User: A lone aspartate sits among the hydrophobic side chains at one end of the site on this target, a nucleotidyltransferase domain-containing protein from a Candidatus Bathyarchaeota archaeon. How does an 81-residue minibinder meet it?

Target: MRDLEDLAEALRGVLSGEEKVLAAYLFGSKARGESSPESDVDVAVLLSELPENLLDFYLSLAGRLVEAAGNVDLVIANLAPPALNFQVISRGRLVYCRDERARIAFEARVLDEFMDLSRALRRYDECMLEEILSR

Starting binder: NKEDEFLVYVNQALSFAESPKEAFLDILLAFLKFNDPENFDEIIEEFKEFYKEFKKKGLDRKEGKRYIKRFVRRLAKKYFK

Expert: Every structure and outcome here is predicted, and nothing is measured. Binder F16, in helix 1, rests against that aspartate, target D42, and against target F27, V75 and L84. The same helix follows the target's L79 to P81 loop, helix 2 covers target P81 to A83, L117 and L121, and helix 3 reaches target M128. Each variant is compared with the parent, the best design so far.

User: Is predicted binding better after E5N and F34N?

Expert: No, it's worse. Binder E5 lies against target L50 and L79, while the shorter N5 reaches only L79. Binder position 34 loses its faint touch on L79, and binder L29 loosens from target P82. Either mutation could be responsible.

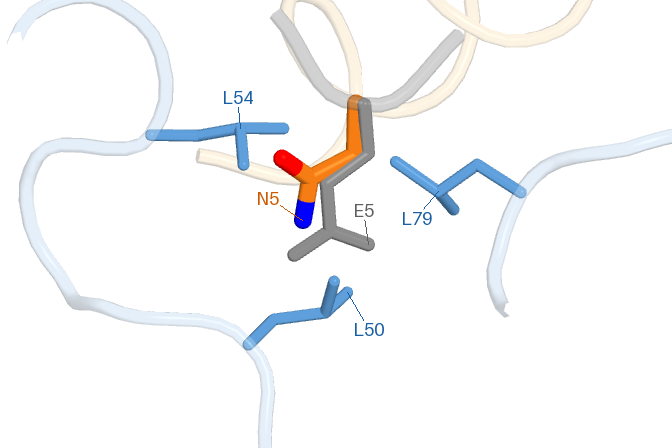
E5N near target L50, L54 and L79, with the old side chain gray, the new one orange and target residues blue. Here and below, any dashes link polar atoms that lie close in one sampled model; the discussion ignores those that don't recur across predictions.

User: Will D4M and Q12L let the binder engage more strongly?

Expert: No, far less strongly, by prediction, and it has no reliable placement. In the parent, binder D4 grazes target L54, while binder Q12 hydrogen-bonds to the backbone of target I76 and L79. Leucine's side chain cannot make those bonds, a plausible cause, though it isn't tested alone.

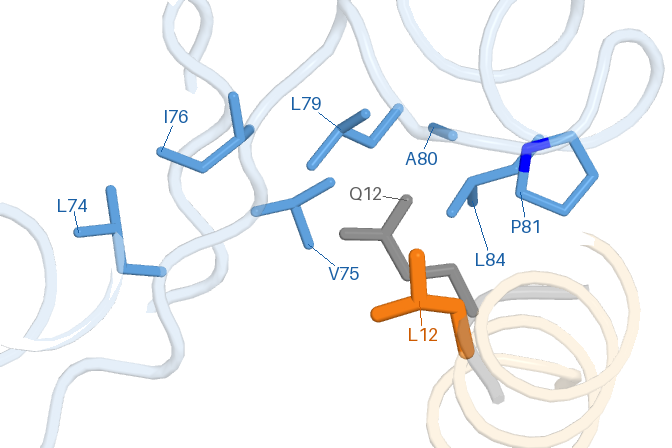
Q12L near target V75, I76 and L79.

User: Is the F47I variant a worse binder than the parent?

Expert: No, it's predicted to bind better, and becomes the parent. Neither side chain at this helix 3 position holds a target contact. Elsewhere, binder F34 settles onto target L79, while binder E18 loses its salt bridge to target R91 and binder L29 eases off target P82. The contacts don't clearly explain the gain.

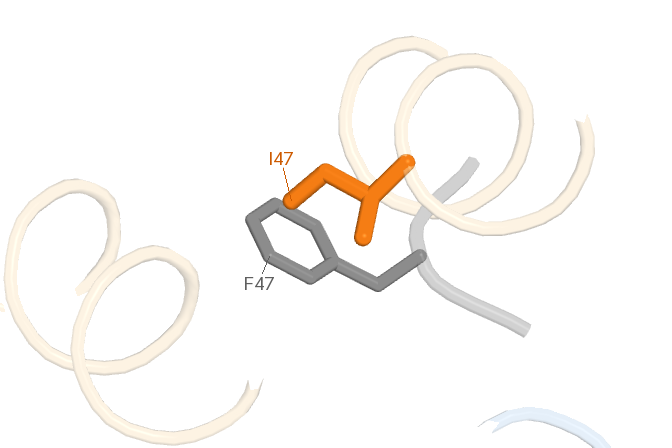
F47I, with no target residue close enough to draw.

User: Is binding better after E5F and L29M, or not?

Expert: It's predicted to be worse. Binder F5 keeps target L50 and L79 and adds L54, and binder M29 presses on target P82 and L117, which leucine only brushes. The added contact leaves the decline unexplained.

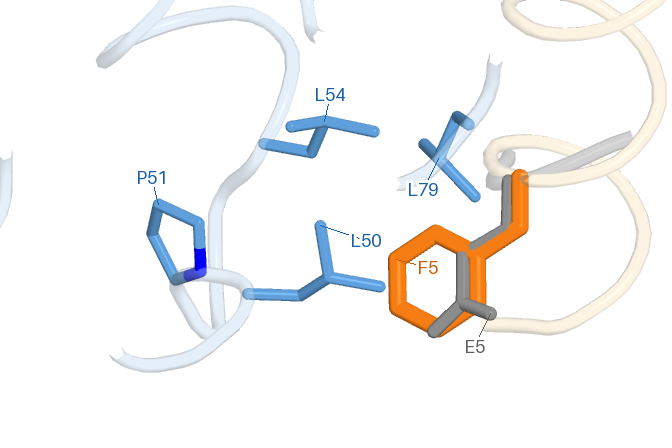
E5F near target L50, L54 and L79.

User: Will I44K strengthen the binder's hold?

Expert: No, the computed hold is about as strong, so the parent stays. This helix 3 position trades a light touch on target I132 for one on Y124. The binder shifts and its K48 pairs with target E131, without net benefit.

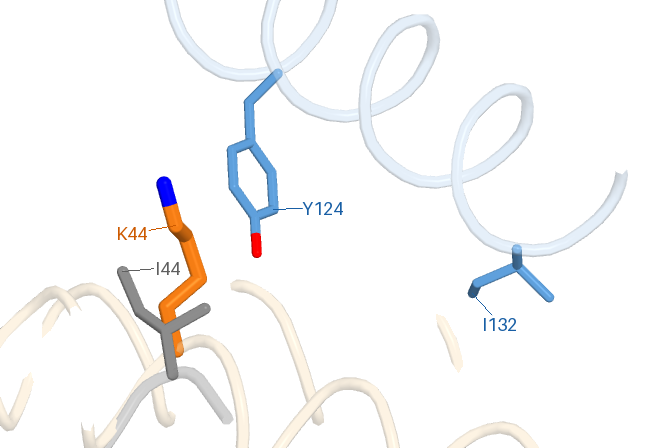
I44K near target Y124 and I132.

User: Does Y9W make a worse binder than the parent?

Expert: Yes, it's expected to bind worse. Binder W9 keeps tyrosine's contacts with target L79, A80 and P81 and adds P82. Binder E18 regains target R91, but binder F34 leaves L79. The larger ring may disturb how its neighbours fit around this loop.

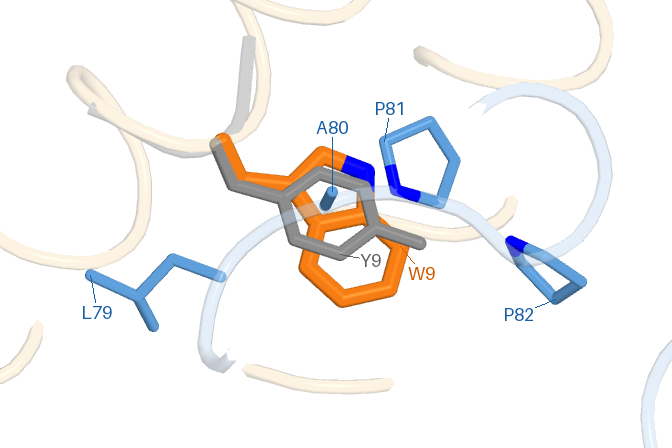
Y9W near target L79, A80, P81 and P82.

User: Is binding better after A13L and Y51L?

Expert: No, the prediction is far worse, with no dependable bound arrangement. In the parent, binder A13 sits against target P81, and binder Y51 against target L133. Leucine may crowd the proline, although losing the tyrosine could also matter.

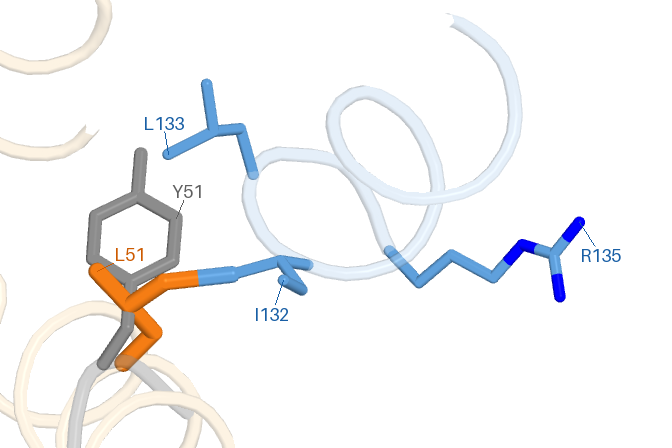
Y51L near target I132, L133 and R135.

User: Will E22G let the binder engage more strongly?

Expert: No, about as strongly in the model, and it isn't kept. Binder E22, in helix 2, only skims target A83, and glycine makes no lasting contact, so that touch seems to contribute little.

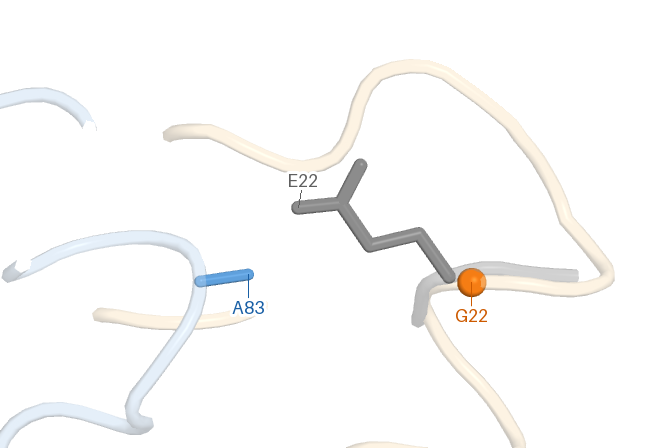
E22G near target A83.

User: Is the binder worse with F16E and K21R?

Expert: Yes, predicted binding is far worse. Binder E16 keeps target L84 but gives up F27 and V75, and brings a negative charge close to target D42 and D73. Binder position 21 swaps this parent's salt bridge to target E130 for contact with L133. Repulsion and the lost ring are likely contributors.

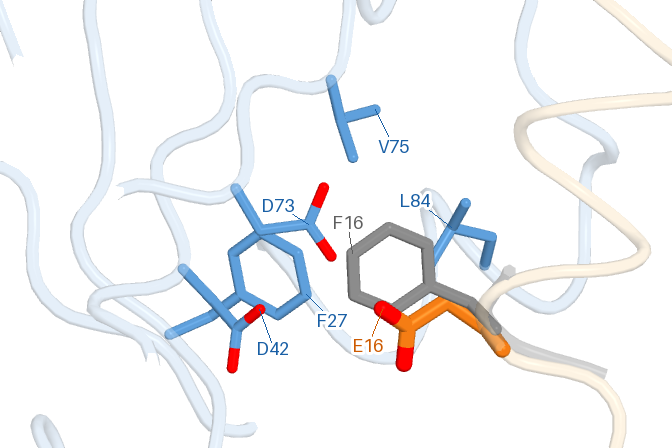
F16E near target F27, D42, D73, V75 and L84.

User: Is binding better after F16S and K21Q, or not?

Expert: It's computed to be far worse. The binder shifts, its S16 retains only target L84, and its Q21 lies against target L129 with the salt bridge gone. Serine is neutral, so repulsion can't explain both variants. Both remove the ring and the lysine, leaving those effects unseparated.

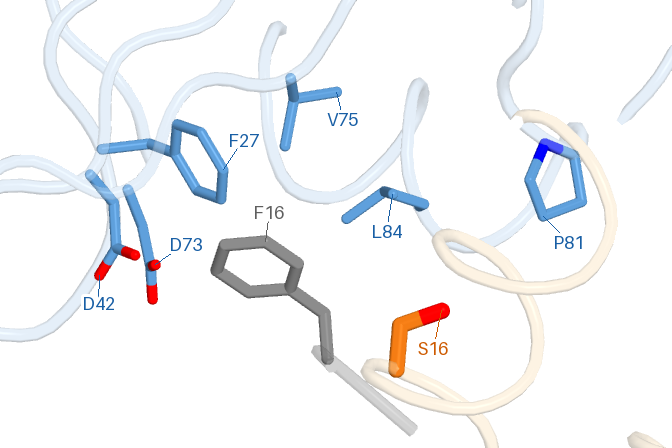
F16S near target F27, D42, V75 and L84.

User: Will L29E and F34M tighten the engagement?

Expert: No, it's predicted to weaken. Binder E29 leans on target L117, which leucine only grazes, and binder M34 loses phenylalanine's contact with target L79. A charge against a hydrophobic side chain and the lost aromatic contact could each be costly.

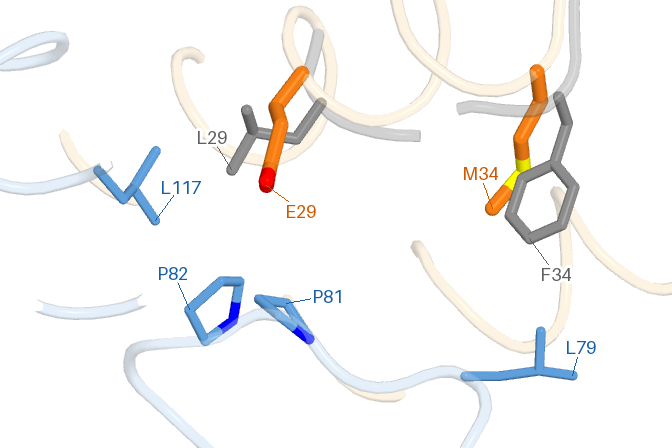
L29E and F34M near target L79, P82 and L117.

User: Is the variant with V8I and Q12R worse than the parent?

Expert: Yes, far worse in predicted binding, and its position on the target is uncertain. The parent's V8 nestles against target L54 and L79, and its Q12 bonds to the target backbone. Both variants that replace Q12 lose a reliable placement, suggesting that glutamine's length and amide matter, though each carries a second mutation.

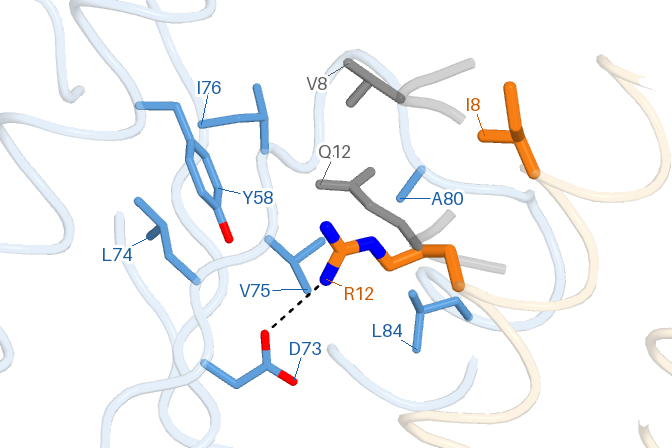
Q12R and V8I near target L74, V75 and I76.

User: Is binding better after D4L and F16Y?

Expert: Better, yes, by prediction, and this becomes the parent. Binder L4 lies against target L54 and L55, where aspartate only brushes L54. Binder Y16 keeps the ring's contacts and adds a hydrogen bond to target D42, an acid that suits a hydroxyl donor. Binder E18 and K21 form salt bridges with target R91 and D125, binder E22 settles on target A83, and binder V8 leaves L54. Either mutation, or both, may supply the gain.

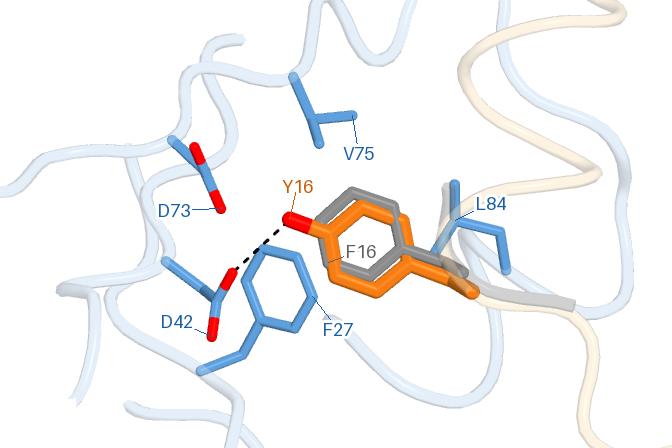
F16Y near target F27, D42, V75 and L84.

User: Will E5D, E18I, F34I and Y51N let it engage more strongly?

Expert: No, far less strongly in the model. Binder D5 keeps target L79 but loses L50. Binder positions 18, 34 and 51 lose target R91, L79 and L133, respectively. The losses may add up, but none can be singled out.

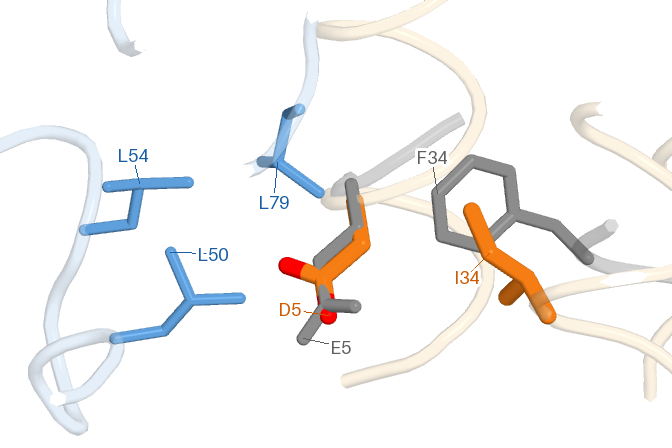
E5D and F34I near target L50, L54 and L79.

User: Is the binder worse after A13G, E22Q, I44K and K55R?

Expert: No, it's predicted to bind better, and all four pass into the new parent. Binder G13 lightly touches target P81 and L84, binder Q22 stays on target A83, binder K44 holds no contact, and binder R55 just reaches target I132. Binder Y16 gains a backbone hydrogen bond with target Q87. Removing alanine's methyl may let helix 1 settle differently, but no variant isolates that.

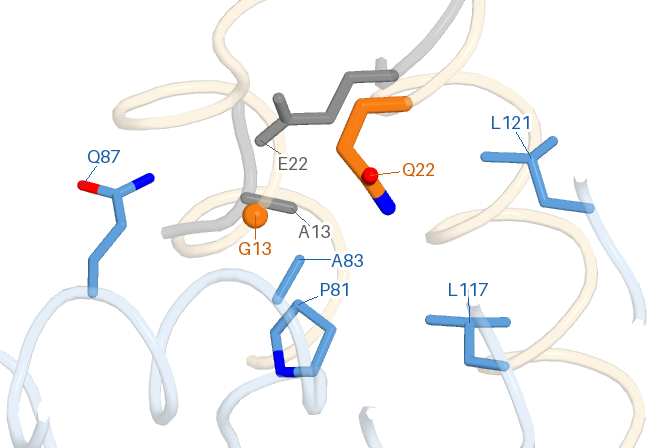
E22Q and A13G near target P81, A83 and Q87.

User: Is binding better after N1S and L25I, or not?

Expert: Not better; the prediction is about unchanged, and the parent stays. Binder position 1 has no stable target contact either way. Binder I25 covers target L117 and L121 as leucine does, so this patch seems to accept either branched side chain.

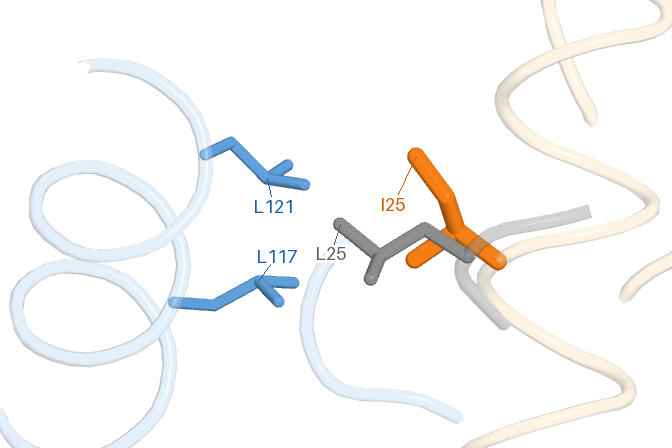
L25I near target L117 and L121.

User: Will E18K let the binder engage more strongly?

Expert: No, it's expected to engage less strongly. Binder E18, in the loop after helix 1, pairs with target R91, whereas lysine rests on target Q87. Reversing the charge removes the salt bridge, which probably explains the decline.

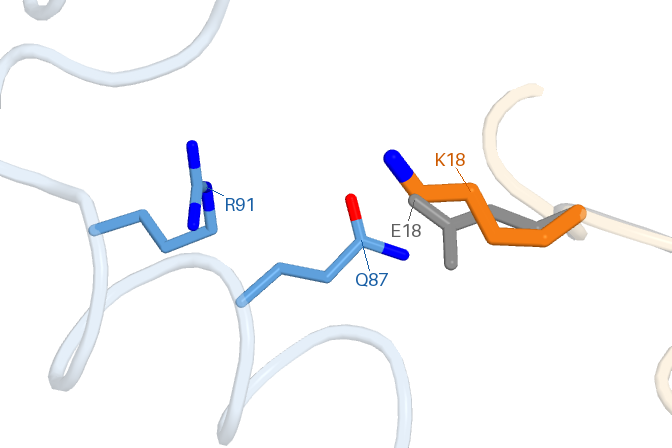
E18K near target Q87 and R91.

User: Which design is best overall?

Expert: The one carrying D4L, A13G, F16Y, E22Q, I44K, F47I and K55R. It's predicted to bind far better than the start, with a confidently modelled interface.

Final binder: NKELEFLVYVNQGLSYAESPKQAFLDILLAFLKFNDPENFDEIKEEIKEFYKEFRKKGLDRKEGKRYIKRFVRRLAKKYFK

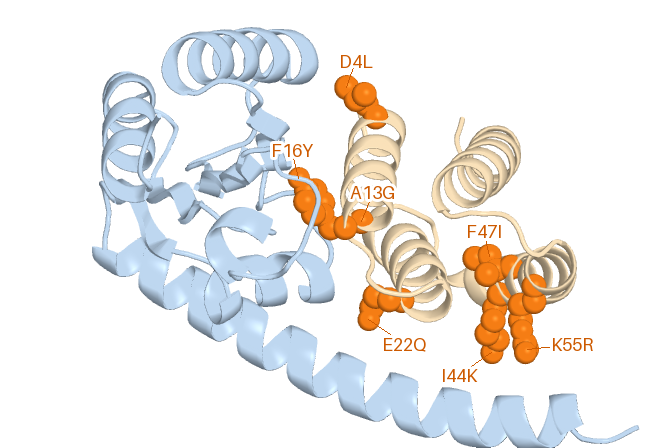
The final complex, with the target pale blue, the binder pale orange and side chains that differ from the start as orange spheres.

User: What does this target want from a binder?

Expert: The predictions favor an interface led by binder helix 1: glutamine at 12 to bond with the target backbone, tyrosine at 16 to cover the hydrophobic patch and bond with target D42, tyrosine at 9 along the loop, leucine at 4 and a small residue at 13. Further along the binder, they favor glutamate at 18 and lysine at 21 opposite target R91 and D125, branched hydrophobic side chains at 25 and 29, and phenylalanine at 34 against target L79.

They disfavor tryptophan at binder position 9 and lysine at 18. Less certainly, because these mutations come in combinations, they disfavor replacing Q12, E5 or F34, enlarging position 13, removing the ring at 16, or placing an acid at 16 or 29.